# Side-Chain Swaps in a Nanobody Against a UPF0102 Protein

The target was the UPF0102 protein EDM75_01000, from the Bacteroidota/Chlorobiota group. Its site comprised a helix face, the loop leading into it and neighbouring strands.

Target sequence: MGTLETGKLGERLAAGYLESKGFRILDRNWRESHGELDIVALDGTTLVFIEVKYRSDENFTDIQHAISHGKVRSLKKYAQKYMYKTDVFYEEIRFDFIGILPNSDGTHRIIHDPDYISWSS

Starting nanobody (VHH): EVKLVESGGGLVQPGGSLRLSCAASGSTSIINLMGWYRQTPGKQRDLVADILLSGSTDYGDSVKGRFTISRDNTKNTVYLQMNSLKPEDTAVYYCYGFLVGPGLYWGQGTQVTVSS

In silico complex, binder last:
């Protein structure tokens, strides 16, 4: 790997994965004021907001524990701003997580966790 | 199993051009994302350019307008046309490829030196 800016690499890897699953990428690093959305894409008629994490540590169990109420509020806030501005047709929205993790043999695996944020909580 | 083989590096004068190639062998599938990072000693690898199977591209800020990435999917090969080269472009250029499933692959790197 070497010294590398993993955030940018991770988002490009996630884009490649999403395309292979039939998603249409709409925006990357969409910014509004103090916040941003990593990837915005369509999965059919579902508008999907994707958070991407590239981790070099195999102790990657913190995804479920890393989602704070503040982070959820921020994601919902910026997703709503995106929905207000976009002209794209959609019937539903969803939040997905993509984790990119190294394996011990030098390969990488992608963990795609669809609908990982519960809006009703 | 998948191997990335770079070619086209070398020494060039400022203002000159080079064309890098990187071919993926050992894959039965077209590589989802291919591109180039570069590194000078003691520094992080920086994105130069990459290209998705769809043709969507991304470029590093310092190379926009001077470098052009393209790919030939029938050969699983990515190309980097580097124009208006500057001494600051001197680096080892690493090809990379991402295949959904096996993951990320890197080439061994090719030296580009821009000097009078």
């Amino acid at each position: 790997m070497g010294t590398l800016e993993t955030g940018k690499l991770g988002e490009r890897l996630a884009a490649g994965y999403l395309e292979s699953k039939g998603f249409r990428i709409l925006d990357r690093n969409w910014r509004e004021s103090h916040g941003e959305l990593d990837i915005v894409a369509l999965d059919g008629t579902t508008l999907v907001f994707i958070e991407v994490k590239y981790r070099s540590d195999e102790n990657f169990t913190d995804i479920q524990h890393a989602i704070s109420h503040g982070k959820v509020r921020s994601l919902k806030k910026y997703a709503q701003k995106y929905m207000y501005k976009t002209d794209v047709f959609y019937e539903e929205i969803r939040f997905d997580f993509i984790g990119i993790l190294p394996n011990s043999d030098g390969t990488h695996r992608i963990i795609h966790d669809p609908d990982y944020i519960s809006w009703s909580s | 199993e998948v191997k990335l083989v770079e070619s086209g590096g070398g020494l060039v004068q400022p203002g000159g051009s080079l064309r890098l190639s990187c071919a993926a062998s050992g894959s039965t599938s077209i590589i989802n994302l291919m591109g180039w990072y570069r590194q000078t000693p003691g520094k992080q690898r920086d994105l130069v350019a990459d290209i998705l199977l769809s043709g969507s591209t991304d470029y590093g800020d310092s190379v926009k307008g001077r470098f052009t990435i393209s790919r030939d999917n029938t050969k699983n090969t990515v190309y980097l046309q580097m124009n208006s080269l500057k001494p600051e472009d001197t680096a080892v250029y690493y090809c990379y490829g991402f295949l959904v499933g096996p993951g990320l692959y890197w080439g061994q790197g090719t030296q580009v030196t821009v000097s009078s």

Numbering runs sequentially along each chain and follows no antibody scheme. All structures and outcomes here were computed, and none was measured. Each mutant was built on and compared with the template, the best design up to that point.

## 1. N32Y+S56N+P102I

With N32Y+S56N+P102I, binding rose, per the model. In CDR1, N32 had only grazed target G16 and S20, whereas Y32 lay against both and reached E19. In CDR2, N56 kept the backbone hydrogen bond to target R12 and added bonds to R12 and R28. In CDR3, I102 made a backbone-to-backbone hydrogen bond with target H108, which proline, lacking an amide hydrogen, could not donate. No single swap could be credited, and all three entered the template.

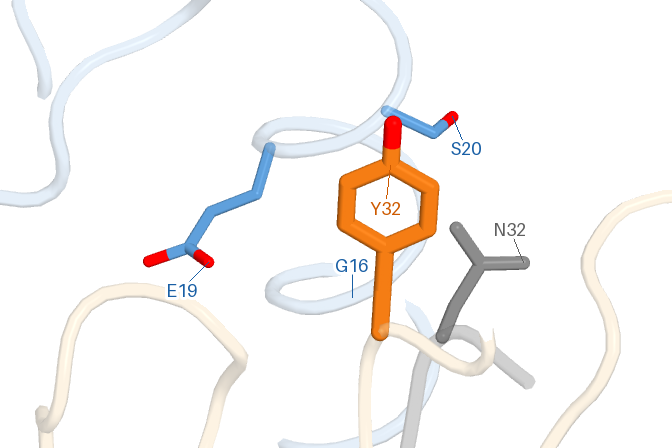
N32Y beside target G16, E19 and S20, with the old side chain gray, the new one orange and target residues blue. Each close-up shows one of several predicted models, with close polar atoms joined by dashes; the discussion ignores those that don't recur across predictions.

## 2. G103S

Judged against the template, G103S greatly diminished predicted binding. This CDR3 glycine had skimmed target G106, T107 and H108. Serine rested against T107, but distant contacts disappeared, including binder L33 with target L13. The loop may have needed glycine's backbone freedom.

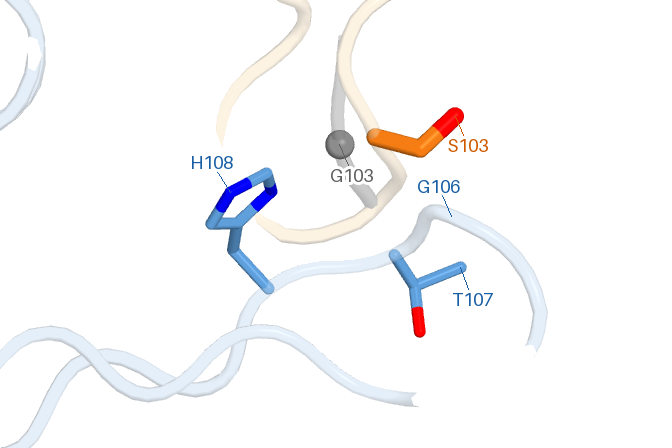
G103S with target G106, T107 and H108.

## 3. L33V

L33V was expected to come out behind the template. CDR1's leucine had nestled against target R12 and L13, which the shorter valine only brushed, and binder Y32 lost contact with target E19. Valine probably lacked the reach to fill this space.

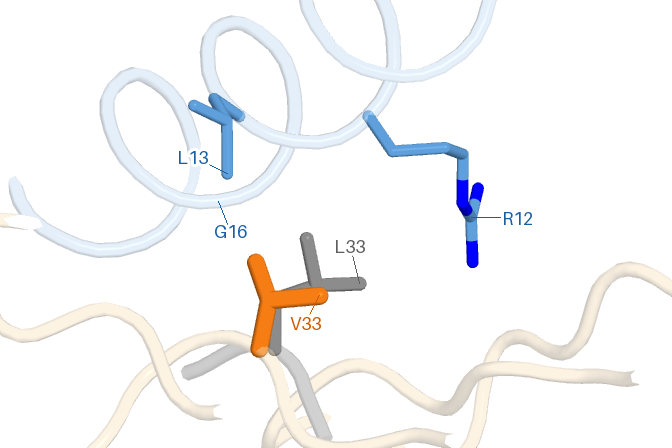
L33V with target R12, L13 and G16.

## 4. L53W

Of the template and the L53W mutant, the better predicted binder was the mutant. Both leucine and tryptophan at this CDR2 position made only glancing contact with target E19, so the contacts did not explain the gain. W53 joined the template.

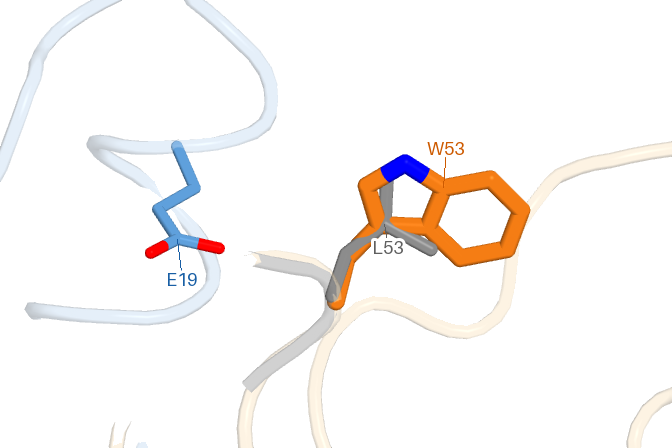
L53W with target E19.

## 5. D58N

D58N lowered predicted affinity. Either side chain at this CDR2 position lay against target R12, though the backbone hydrogen bond between binder R45 and target E5 was lost. Asparagine resembles aspartate without its charge, suggesting that a negative group suited the basic patch of target K8, R12 and R28.

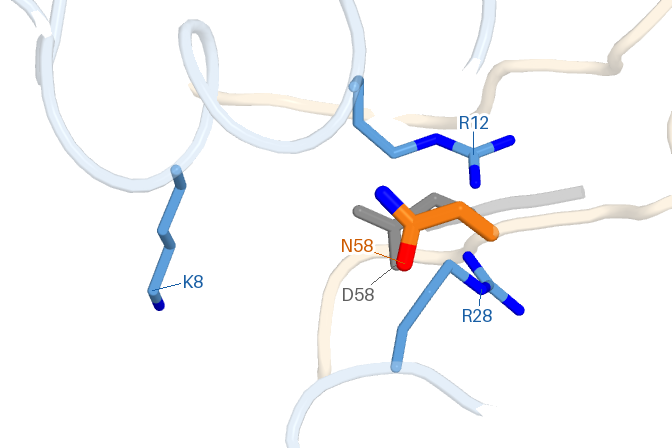
D58N with target K8, R12 and R28.

## 6. I102M

I102M rendered the binder less potent in the model. Methionine gave up the backbone bond to target H108 and merely skirted G106 and T107, while binder L104 lost its backbone bond to target G106. Isoleucine's β-branch favors an extended backbone and may have held CDR3 against the target strand.

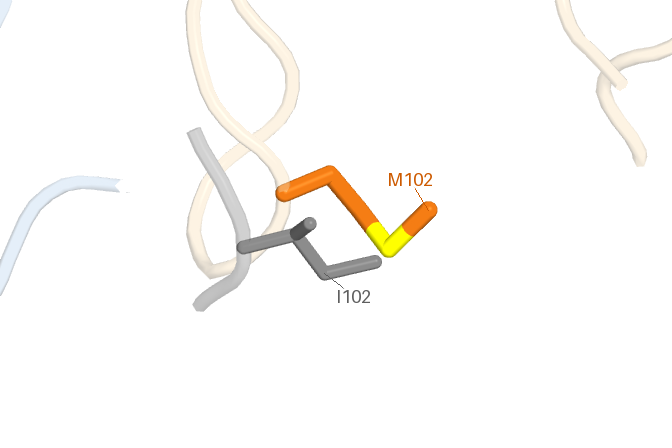
I102M, with no target residue near enough to draw.

## 7. D50Y+I51Q+S54H

With D50Y+I51Q+S54H in CDR2, predicted binding dropped steeply, and the mutant could not be placed reliably on the target. In the template, D50 had formed a salt bridge with target R12, I51 had grazed R12, and S54 had hydrogen-bonded to target E19. Losing those polar pairings was a plausible cause, but the swaps could not be separated.

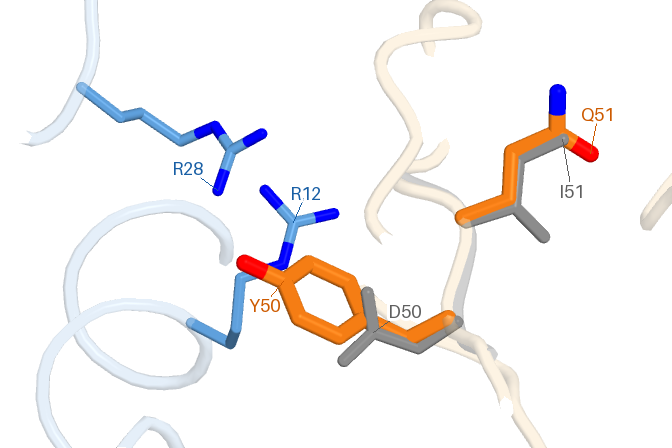
D50Y and I51Q with target R12 and R28, the mutant overlaid on the template's pose.

## 8. I102V

Against the template, I102V conferred essentially no change in predicted binding. Valine kept the backbone bond to target H108. As it is also β-branched, this supported the idea that backbone preference mattered more here than side-chain length. The template retained I102.

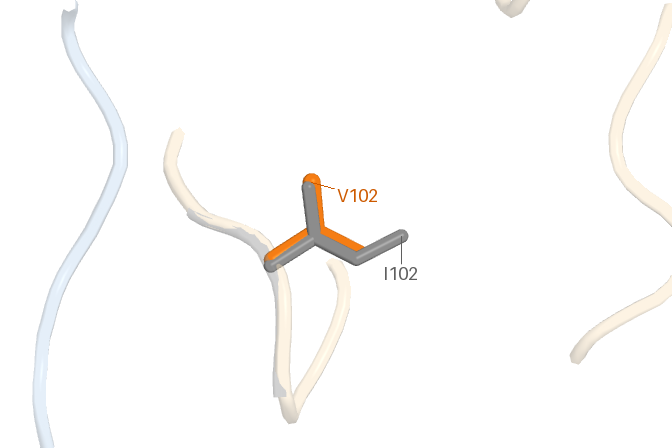
I102V, with no target residue in drawing range.

## 9. S54D

S54D was predicted to fall far behind the template, and no dependable binding arrangement emerged. Serine had hydrogen-bonded to target E19 through both backbone and side chain. Aspartate replaced a hydroxyl donor with a negative charge, which the glutamate probably repelled.

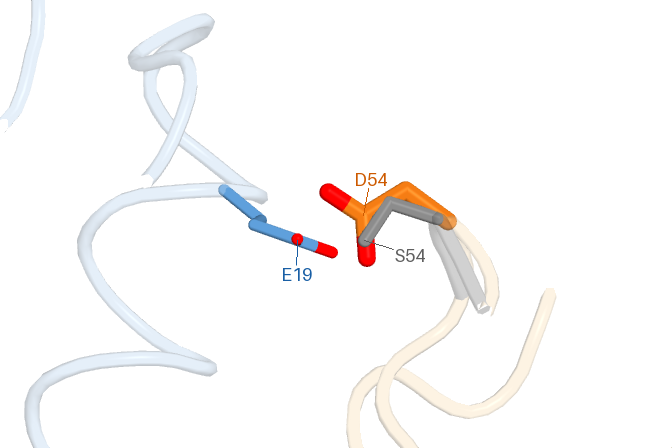
S54D with target E19, the mutant overlaid on the template's pose.

## 10. V100Y

Between the template and V100Y, the model favored the template. CDR3's valine had sat against target Y17 and S20. Tyrosine kept Y17, left S20 and reached K21 and I110, while binder L104 lost its backbone bond to target G106. The larger ring may have shifted the loop.

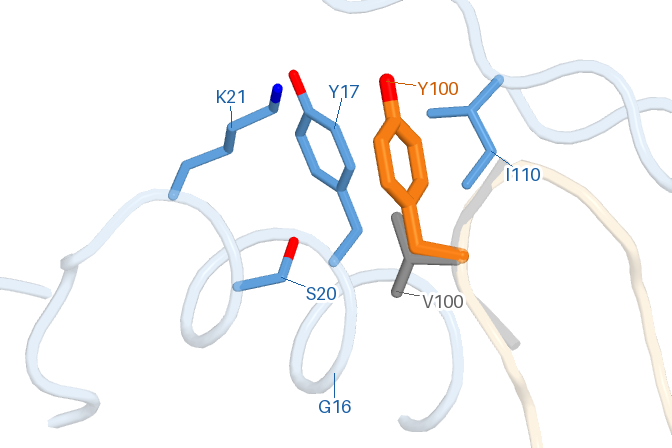
V100Y with target G16, Y17, S20, K21 and I110.

## 11. L33S+S54G+D58E

L33S+S54G+D58E sharply lowered predicted affinity and left the complex's geometry uncertain. The swaps removed the leucine that had met target R12 and L13, deleted the hydroxyl bonded to target E19, and lengthened the acid beside R12. The loss could not be assigned to any one of them.

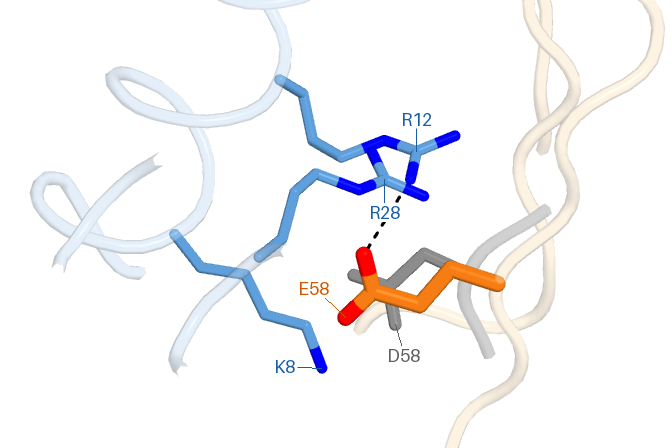
D58E with target K8, R12 and R28.

## 12. Y96E

Y96E made the binder more potent, by prediction. At the base of CDR3, tyrosine had no lasting target contact in the template, whereas glutamate formed a salt bridge with target R12. That arginine left binder L52 and N56, met framework Y37 and L47, and hydrogen-bonded to Y37. The new charge apparently drew it into a more favorable position. E96 was carried forward.

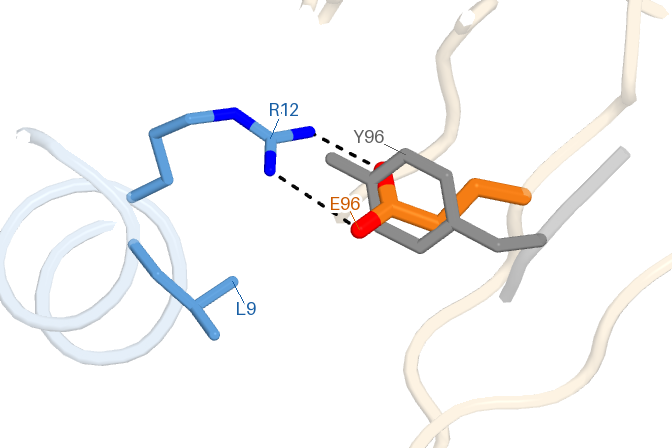
Y96E with target L9 and R12.

## 13. F98L

With F98L, modelled binding fell heavily. CDR3's phenylalanine had spanned target L13 and I110, but leucine reached only L13, and binder L33 also lost its hold on that residue. The ring seemed necessary to complete a hydrophobic cluster joining the target's helix and strand.

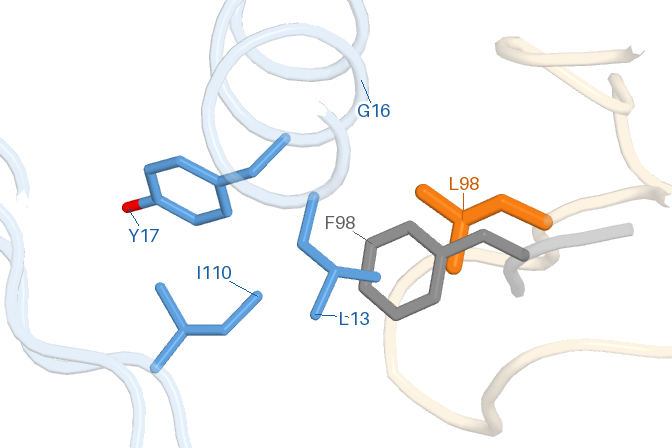
F98L with target L13, G16, Y17 and I110.

## 14. G103Y

Compared with the template, G103Y conferred much weaker predicted binding. Despite its size, tyrosine only brushed target D105, G106 and T107, and binder L33 again parted from target L13. Similar losses with a small and a large side chain pointed to a need for glycine itself.

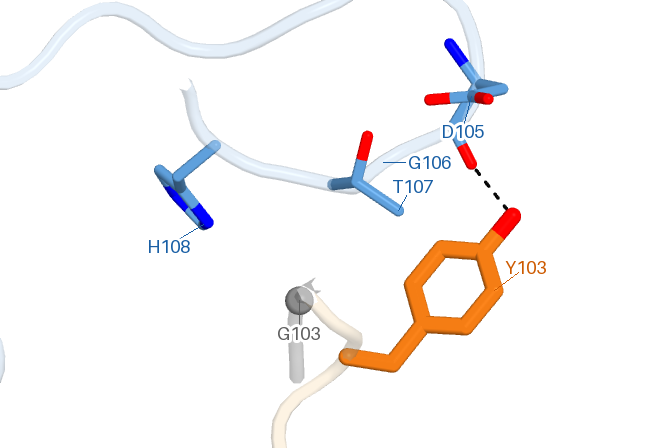
G103Y with target D105, G106, T107 and H108.

## 15. Y32W

Y32W was expected to trail the template. Tryptophan covered target G16, E19 and S20 as tyrosine had, yet binder L33 lost target L13 and binder I102 lost its backbone bond to target H108. The bulkier ring may have nudged the binder out of its close fit.

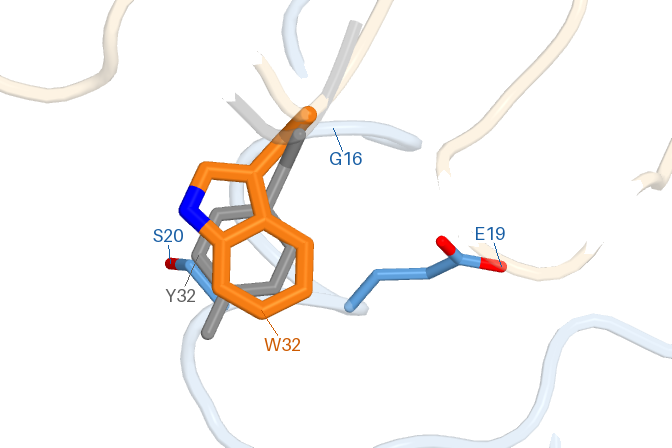
Y32W with target G16, E19 and S20.

## 16. Y32S

Of the template and Y32S, the template was by far the better predicted binder. Serine retained target G16 but gave up E19 and S20, and binder D58 lost a salt bridge with target K8. Target G16, having no side chain, leaves a flat patch on the helix. Tyrosine apparently fitted it, while serine was too small and tryptophan too large.

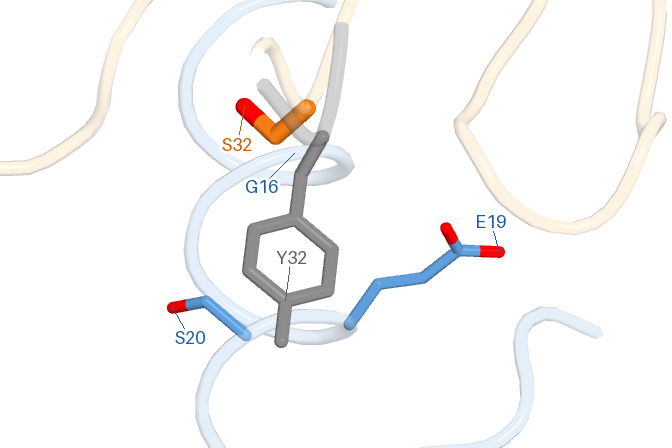
Y32S with target G16, E19 and S20.

## 17. L33I

L33I lowered predicted affinity drastically, leaving no trustworthy placement on the target. Leucine had fitted against target R12 and L13, and isoleucine has the same size but branches nearer the backbone. Since valine shares that branching and also lost ground, shape probably mattered as well as reach.

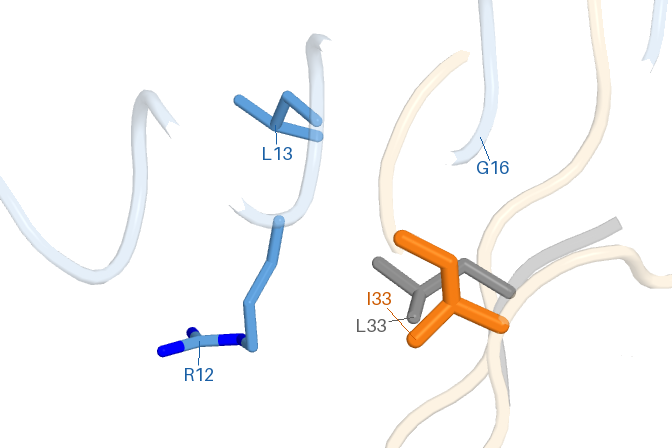
L33I with target R12, L13 and G16.

## What the target wants from a binder

The best design came from mutant 12 and carried N32Y+L53W+S56N+Y96E+P102I. It was predicted to bind far better than the starting nanobody, with a confidently modelled interface.

Final sequence: EVKLVESGGGLVQPGGSLRLSCAASGSTSIIYLMGWYRQTPGKQRDLVADILWSGNTDYGDSVKGRFTISRDNTKNTVYLQMNSLKPEDTAVYYCEGFLVGIGLYWGQGTQVTVSS

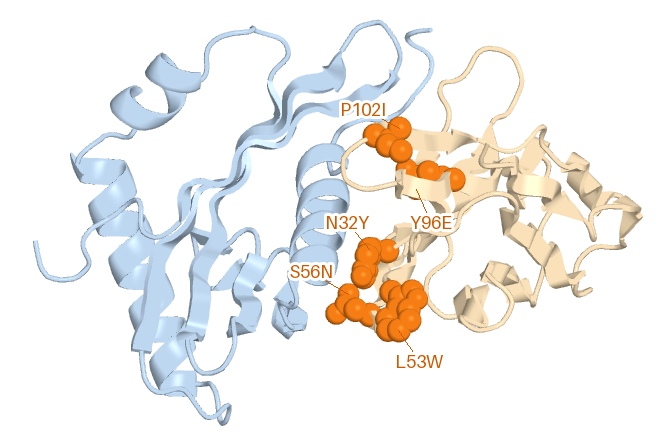
The final complex, with the target pale blue, the binder pale orange and side chains that differ from the start as orange spheres.

The predictions favored acidic side chains facing the target's basic patch. Binder D50 and E96 paired with target R12, D50 also with R28, and D58 with K8. Target E19 called instead for a neutral hydrogen-bond donor, supplied by binder S54. Next to it, W53 was preferred to leucine for unclear reasons.

Along the target helix, the predictions favored precise shapes: binder Y32 over target G16, L33 and F98 against L13, and a compact V100 beside Y17. Further along CDR3, they favored isoleucine or valine at 102, backbone-bonded to target H108, followed by glycine at 103. Framework Y37, Q44, R45 and W106 gripped the target's N-terminal loop around L4, although no swap tested them.

The changes to avoid, by prediction, were a negative charge at binder position 54, loss of charge at 58, β-branching at 33, a smaller side chain at 32 or 98, extra bulk at 32 or 100, methionine at 102, and replacement of G103.